Q: A tyrosine on one of the target's helices lies against a valine, a phenylalanine and an isoleucine of a 63-residue minibinder. The target is a cytidyltransferase-like domain-containing protein from Alphaproteobacteria.

Target sequence: MGKDVEVGQPAGTMEQDVPHAPKATSTFPANSQLWEIFLMHKHGLAVMRCQPFHVGHNRIIARMLDECEHVTIVIGSIQERGTARNPFSYTVRKKMIQNVWRNHPRYGDIRIMGLQDINNPGEWAQYVIDFVNENSSFPDKVDAYYCGSDYDGHWFRSQKISLELVNRVDLEHPFVSASMVREMLTYNDPRWKDFVPEENHPLIEQERTKQADGII

Starting binder: MTQEQLYKLFKKDAEEMLEEVKKSGDKSFEDSIKEEIRKRVENNMKLLGFTEEEIKELLKIFD

Computed backbone of the complex, before any changes:
Amino acid sequence: MGKDVEVGQPAGTMEQDVPHAPKATSTFPANSQLWEIFLMHKHGLAVMRCQPFHVGHNRIIARMLDECEHVTIVIGSIQERGTARNPFSYTVRKKMIQNVWRNHPRYGDIRIMGLQDINNPGEWAQYVIDFVNENSSFPDKVDAYYCGSDYDGHWFRSQKISLELVNRVDLEHPFVSASMVREMLTYNDPRWKDFVPEENHPLIEQERTKQADGII
Amino acid sequence: MTQEQLYKLFKKDAEEMLEEVKKSGDKSFEDSIKEEIRKRVENNMKLLGFTEEEIKELLKIFD
Repeated sequence: MGKDVEVGQPAGTMEQDVPHAPKATSTFPANSQLWEIFLMHKHGLAVMRCQPFHVGHNRIIARMLDECEHVTIVIGSIQERGTARNPFSYTVRKKMIQNVWRNHPRYGDIRIMGLQDINNPGEWAQYVIDFVNENSSFPDKVDAYYCGSDYDGHWFRSQKISLELVNRVDLEHPFVSASMVREMLTYNDPRWKDFVPEENHPLIEQERTKQADGII
Repeated sequence: MTQEQLYKLFKKDAEEMLEEVKKSGDKSFEDSIKEEIRKRVENNMKLLGFTEEEIKELLKIFD
């Protein structure tokens, strides 16, 4: 039975900052043709719980597409649903990402996968990378991990891949907390809509109604 | 949500994260992550309109 890995699970949060902005003149030139030729990474990985998917998670994906030829998003804790901490099923969380990206020209470069927790946080990073390398169908192995916090990235620091911190906390790039969004939903505070992509507002309202009415 | 409810949420979340980090048994990891959590809590409280006094009081949990 998979358990939540209380330490080492991504918080599902992200910052908008670019932790090491490529110089326009040194590593990644500014125009899209050069990005196609000189992308920093072949295969970027991020792990997210997405309870719910929020604008912070989406900023990570957007940056990965700017810097990676291919992108894999692993949704964690897929065994969890229907609780206060994990209200949404894996299927619903995958749809939250798809609603934002399925019509984007780069959608073919994105894979969305799910993993359940394991009992050993020290093995988590290797487990995730091995799973993705075996199952993504992309030609290159994972060579970068994208994280929304140093805590998230810590679990991947022993792997022989690049670590890219997407968010830095400052007043211009707010840190979005999935727990804050969940509490706003619980209290019917409409500010949750400021933190969730617009494409998912109807989906979240539908799922809240099912849970409130006891309809599964 | 009221400011009081948000304050309690941020405090609870921060305390839970601190407890999980202590369970790791890695002191150098613990010290590094405490500063990250402190900054995240501070930023969220500022964005939601808490006073500097309220922020300082909550952040004492990191001392």

What kind of evidence describes this pair?

A: Every structure and outcome here is computed, and none has been checked by experiment. Each mutant is built on the running best and compared with it.

Q: Binder L9, in helix 1, rests against target M180 and E183. What does L9S do?

A: It is predicted to diminish binding. The model cannot place the mutant reliably, perhaps because a small polar serine leaves the greasy M180 uncovered.

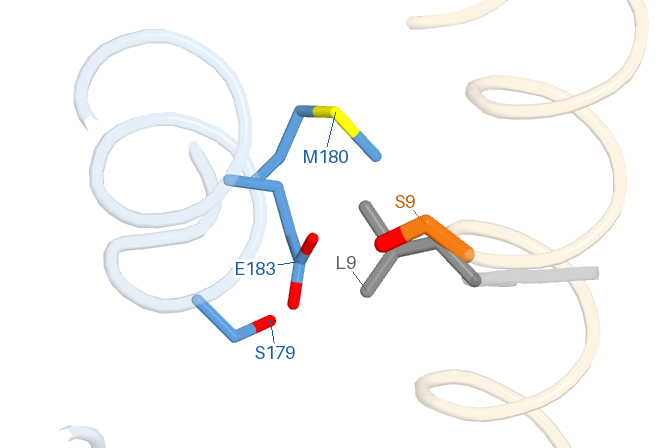
L9S near target S179, M180 and E183, with the old side chain gray, the new one orange and target residues blue. Throughout, dashed lines are the polar contacts of just the one model drawn; the text goes by what most predictions agree on, which may be fewer bonds.

Q: Binder N44, in helix 2, touches target F175. How does N44F fare?

A: The calculation disfavors it and finds no dependable pose. The ring may be too bulky for this spot.

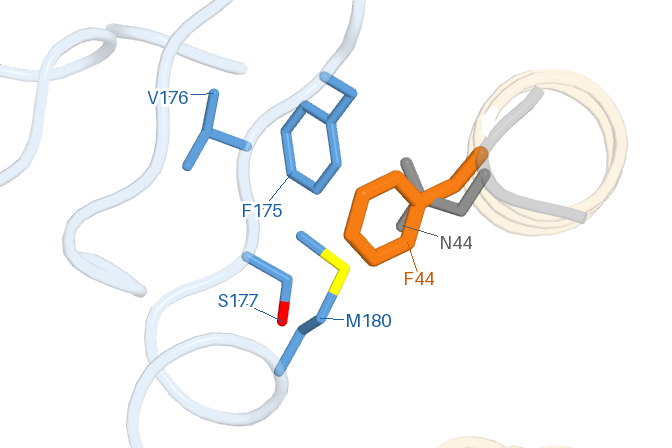
N44F laid onto the earlier pose, near target F175, V176, S177 and M180.

Q: Binder M1, in the terminal loop, touches target E183, M184 and Y187, and its backbone hydrogen-bonds to D189 and R191. What about M1W?

A: This mutant is less likely to bind, by the model. Its placement is uncertain, possibly because the rigid indole cannot fit where flexible methionine does.

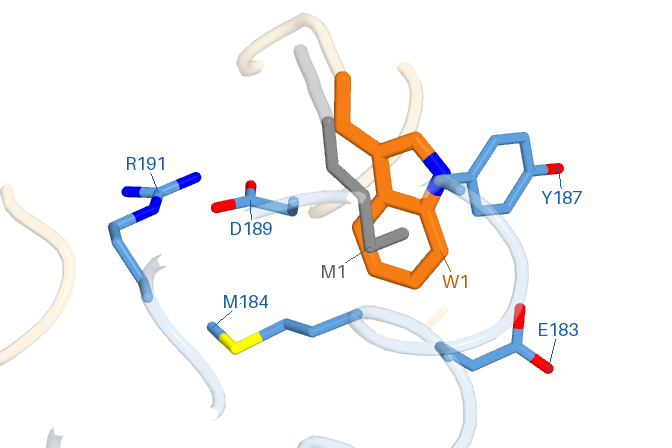
M1W laid onto the earlier pose, near target E183, M184, Y187, D189 and R191.

Q: Binder I33, in helix 2, meets target D150 and Y151. What follows from I33V?

A: Predicted affinity is higher, and this becomes the running best. Valine keeps the Y151 contact. The contacts do not explain the gain, though a smaller side chain might let the helix settle more comfortably.

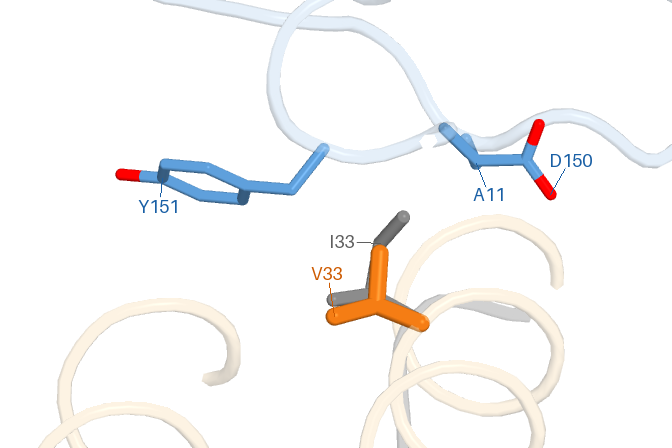
I33V near target D150 and Y151.

Q: Binder L6, in helix 1, only grazes target M184 and R191. And L6F?

A: It is predicted to boost binding and is carried forward. Phenylalanine lies against both residues, probably because its broad ring reaches methionine and arginine surfaces that leucine largely misses.

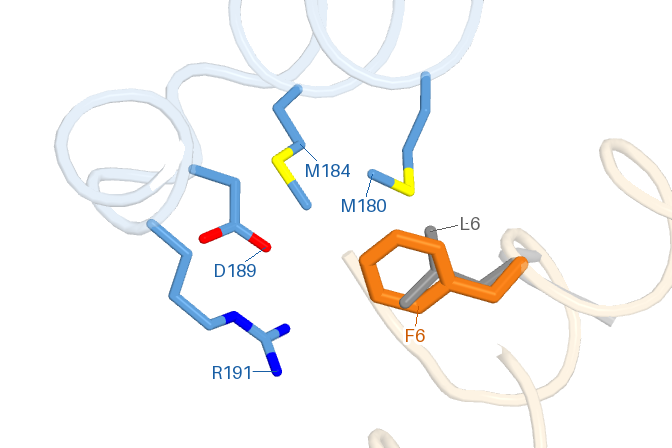
L6F near target M180, M184, D189 and R191.

Q: Binder R40, in helix 2, touches target V169 and hydrogen-bonds to the G148 backbone. What does R40K change?

A: Predicted affinity is about level, so arginine stays. Lysine leans on F175 instead, suggesting that either long, positive side chain can serve.

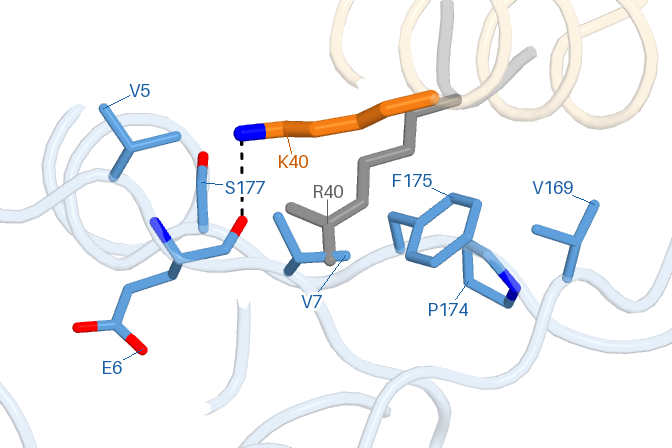
R40K near target V169, P174 and F175.

Q: Binder L48, in helix 2, just brushes target R191. How does L48F compare?

A: The calculation has no clear preference, and leucine remains. The ring reaches target M180 and M184, and binder D26 pairs with target R157. However, binder F10, M17 and S32 lose their contacts with M180, Y151 and D150, respectively, so the changes may cancel.

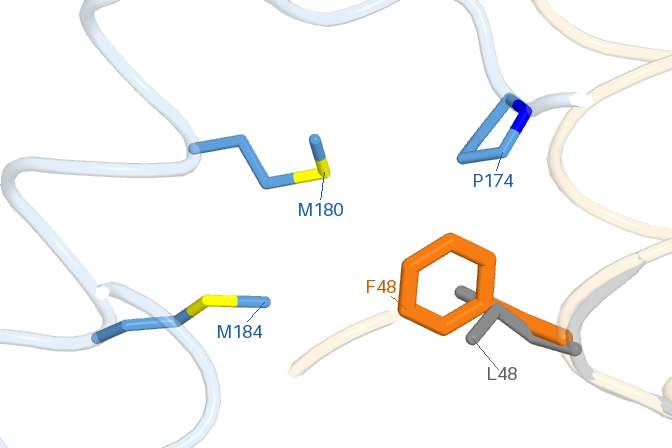
L48F near target P174, M180 and M184, with the old binder laid onto the new pose.

Q: Binder S32, in helix 2, hydrogen-bonds to target D150. What happens with S32I?

A: The mutant is about as likely to bind, by the model, and is set aside. Isoleucine still touches D150, so the hydrogen bond seems dispensable.

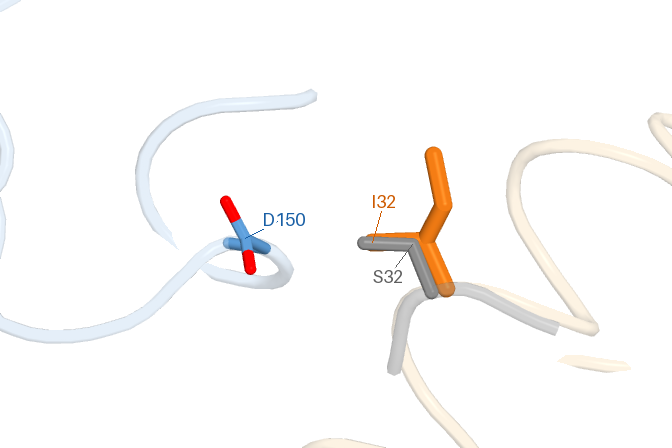
S32I beside target D150.

Q: In the running best, binder M1 touches target E183, M184, Y187 and D189, with its backbone bonds intact. What about M1E?

A: Predicted binding hardly moves, so methionine stays. Glutamate makes no lasting target contact, binder F6 shifts from R191 to E183, and binder L48 reaches M180. The methionine's contacts appear replaceable.

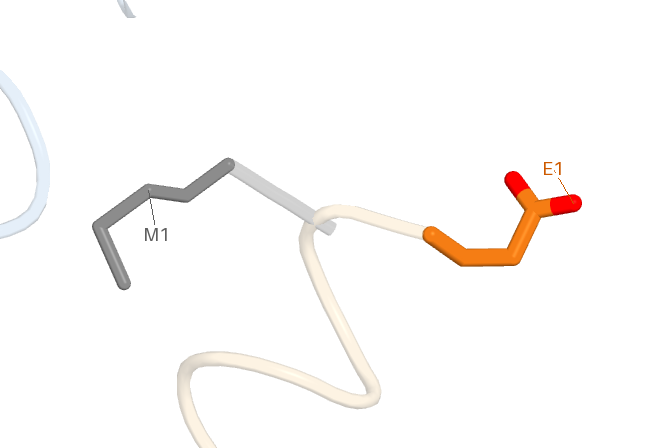
M1E with the old binder laid onto the new pose and no target residue close enough to draw.

Q: And the opposite charge at the same spot, M1R?

A: It is neither favored nor disfavored by the calculation, and is not kept. Arginine skims target Y187, F6 again trades R191 for E183, and binder N44 reaches M180. Charge apparently matters little here, so tryptophan's difficulty may be its shape.

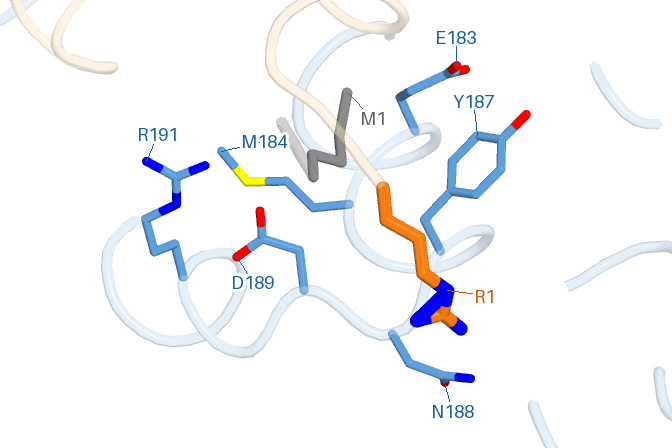
M1R near target E183, M184, Y187, D189 and R191.

Q: Binder L47, in helix 2, now touches target H173. What does L47W do?

A: The calculation favors it, making it the running best. Tryptophan spreads across target P174, R191 and F195, while binder K39 gains a salt bridge to D170 and binder N43 a hydrogen bond to the V169 backbone. A large, flat ring plausibly suits the proline and aromatic surfaces here.

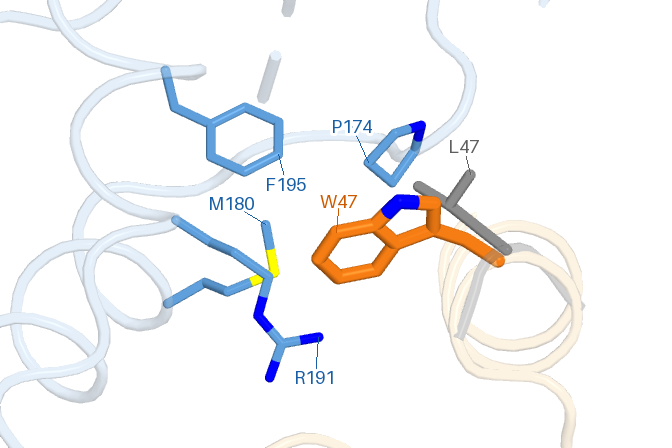
L47W near target P174, M180, R191 and F195, with the old binder laid onto the new pose.

Q: Binder F10, in helix 1, lies against target M180. How does F10L fare?

A: Predicted affinity is lower. Leucine holds no consistent target contact, probably lacking the ring's reach. Binder K39 also loses V169 and D170, and N43 moves its backbone bonding from V169 to D170 and H173.

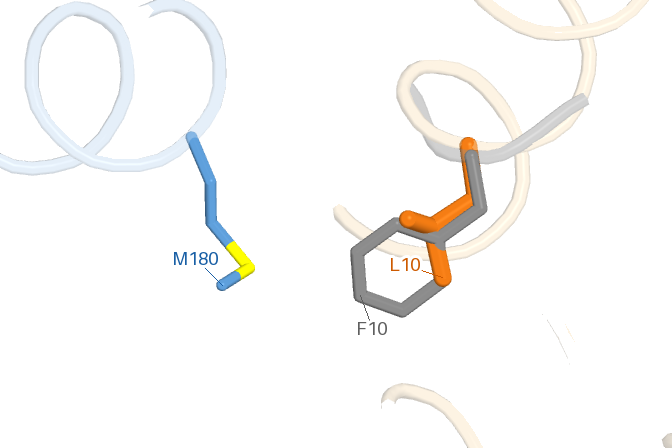
F10L beside target M180.

Q: Binder D13, in helix 1, hydrogen-bonds to target S179. What comes of D13Q?

A: The mutant is far less likely to bind, by the model. Glutamine still bonds to S179, so a hydrogen bond alone seems insufficient. The K39–D170, N43–V169 and W47–R191 links between binder and target are lost, with N43 turning to the D170 and H173 backbones.

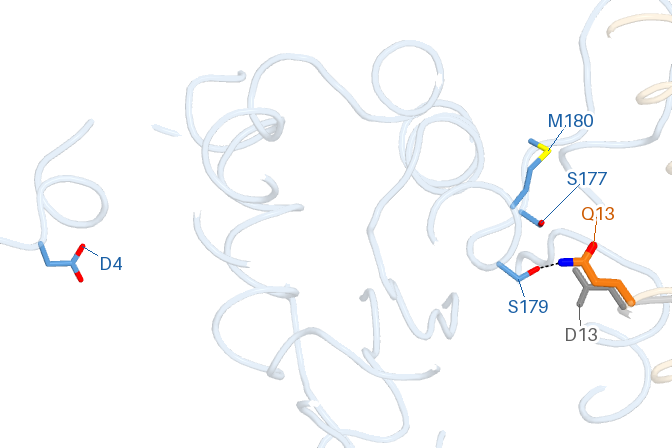
D13Q near target S177, S179 and M180.

Q: What if a shorter side chain faces S179, as in D13T?

A: This is predicted to diminish binding sharply. Threonine scarcely reaches S179, and the same links disappear despite new backbone bonds elsewhere. Both replacements are neutral, so aspartate's charge, perhaps together with its exact length, may be what matters.

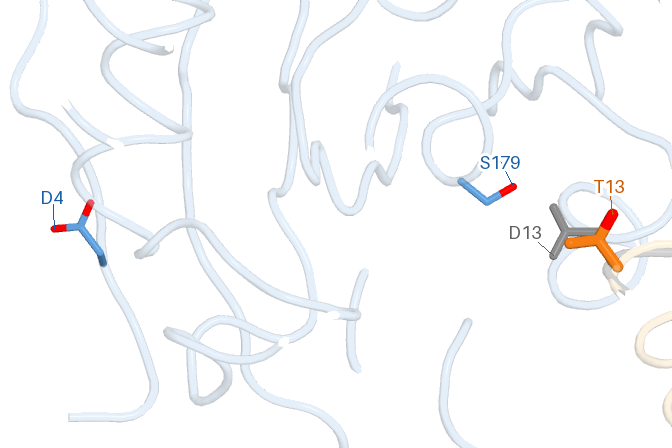
D13T near target D4 and S179.

Q: Binder N43, in helix 2, hydrogen-bonds to target H173 and the V169 backbone. And N43H?

A: Predicted affinity is essentially unchanged, so asparagine stays. Histidine touches V169 and P174 and bonds to the H173 backbone, while binder R40 bonds to the G148 backbone. These gains may offset the loss of K39–D170 and W47–R191, although neither link may be essential in itself.

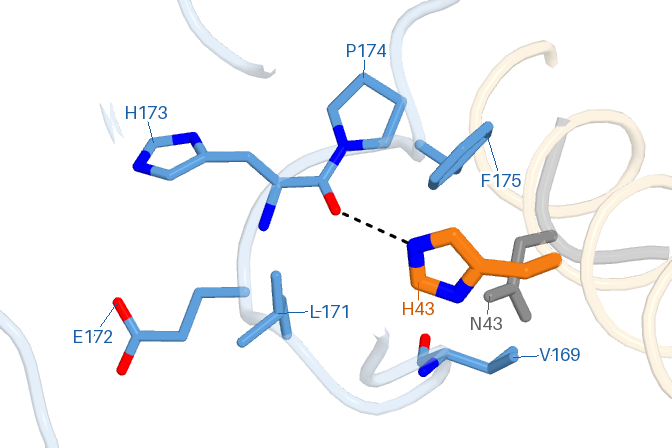
N43H near target V169, H173, P174 and F175.

Q: Binder E36, in helix 2, touches target S149 and D150 and bonds to the D150 backbone, with the two negative charges close together. What does E36I do?

A: It is disfavored by the calculation. Isoleucine retains only the touch on D150. The backbone bond and S149 contact are probably worth more than the repulsion costs.

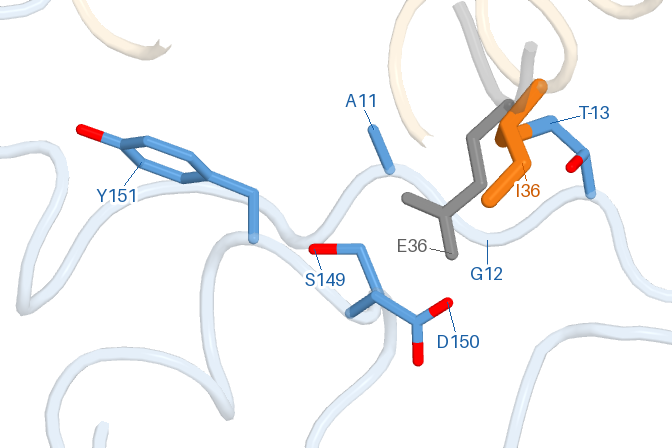
E36I near target S149, D150 and Y151.

Q: Binder F6 sits against target M184 and R191. What happens with F6L, now that W47 is present?

A: Predicted affinity is much lower. Leucine again only grazes both residues, and the K39–D170, N43–V169 and W47–R191 links vanish. Since F6 and W47 both meet R191, the phenylalanine may help steady that region.

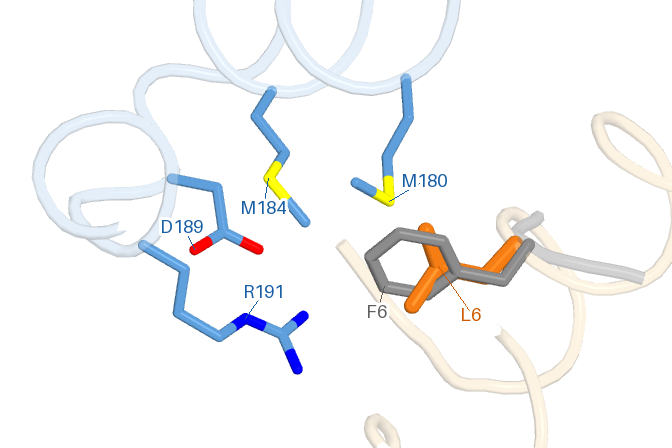
F6L near target M180, M184, D189 and R191.

Q: Which design is best overall?

A: The one carrying L6F+I33V+L47W. Its predicted affinity is far higher than the starting binder's, and the model is confident in its interface.

Final binder: MTQEQFYKLFKKDAEEMLEEVKKSGDKSFEDSVKEEIRKRVENNMKWLGFTEEEIKELLKIFD

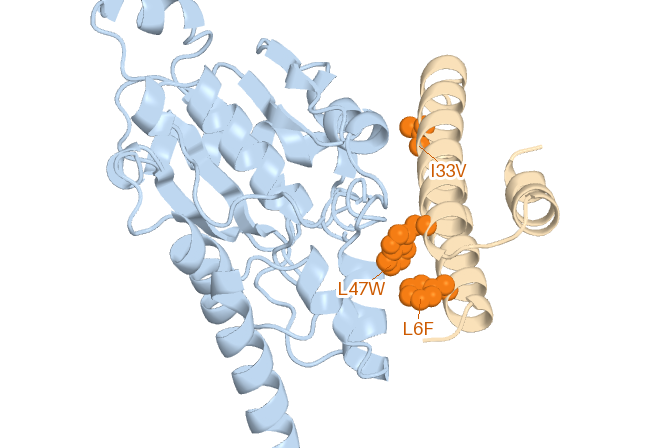
The final complex, with the target pale blue, the binder pale orange and the side chains that differ from the start as orange spheres.

Q: What does this target want from a binder?

A: The predictions favor hydrophobic cover for the target's M180, M184, R191, P174 and F195, supplied by phenylalanines at binder positions 6 and 10, leucine at 9 and tryptophan at 47. They also favor aspartate at 13 facing S179, glutamate at 36 bonding to the D150 backbone, and valine over isoleucine at 33 beside Y151.

Binder positions 32, 40, 43 and 48 tolerate the substitutions tried, and position 1 accepts either charge. The predictions argue most strongly against replacing D13 with a neutral residue or shrinking F6. They also disfavor smaller side chains at 9 and 10, isoleucine at 36, and bulky rings at 1 and 44.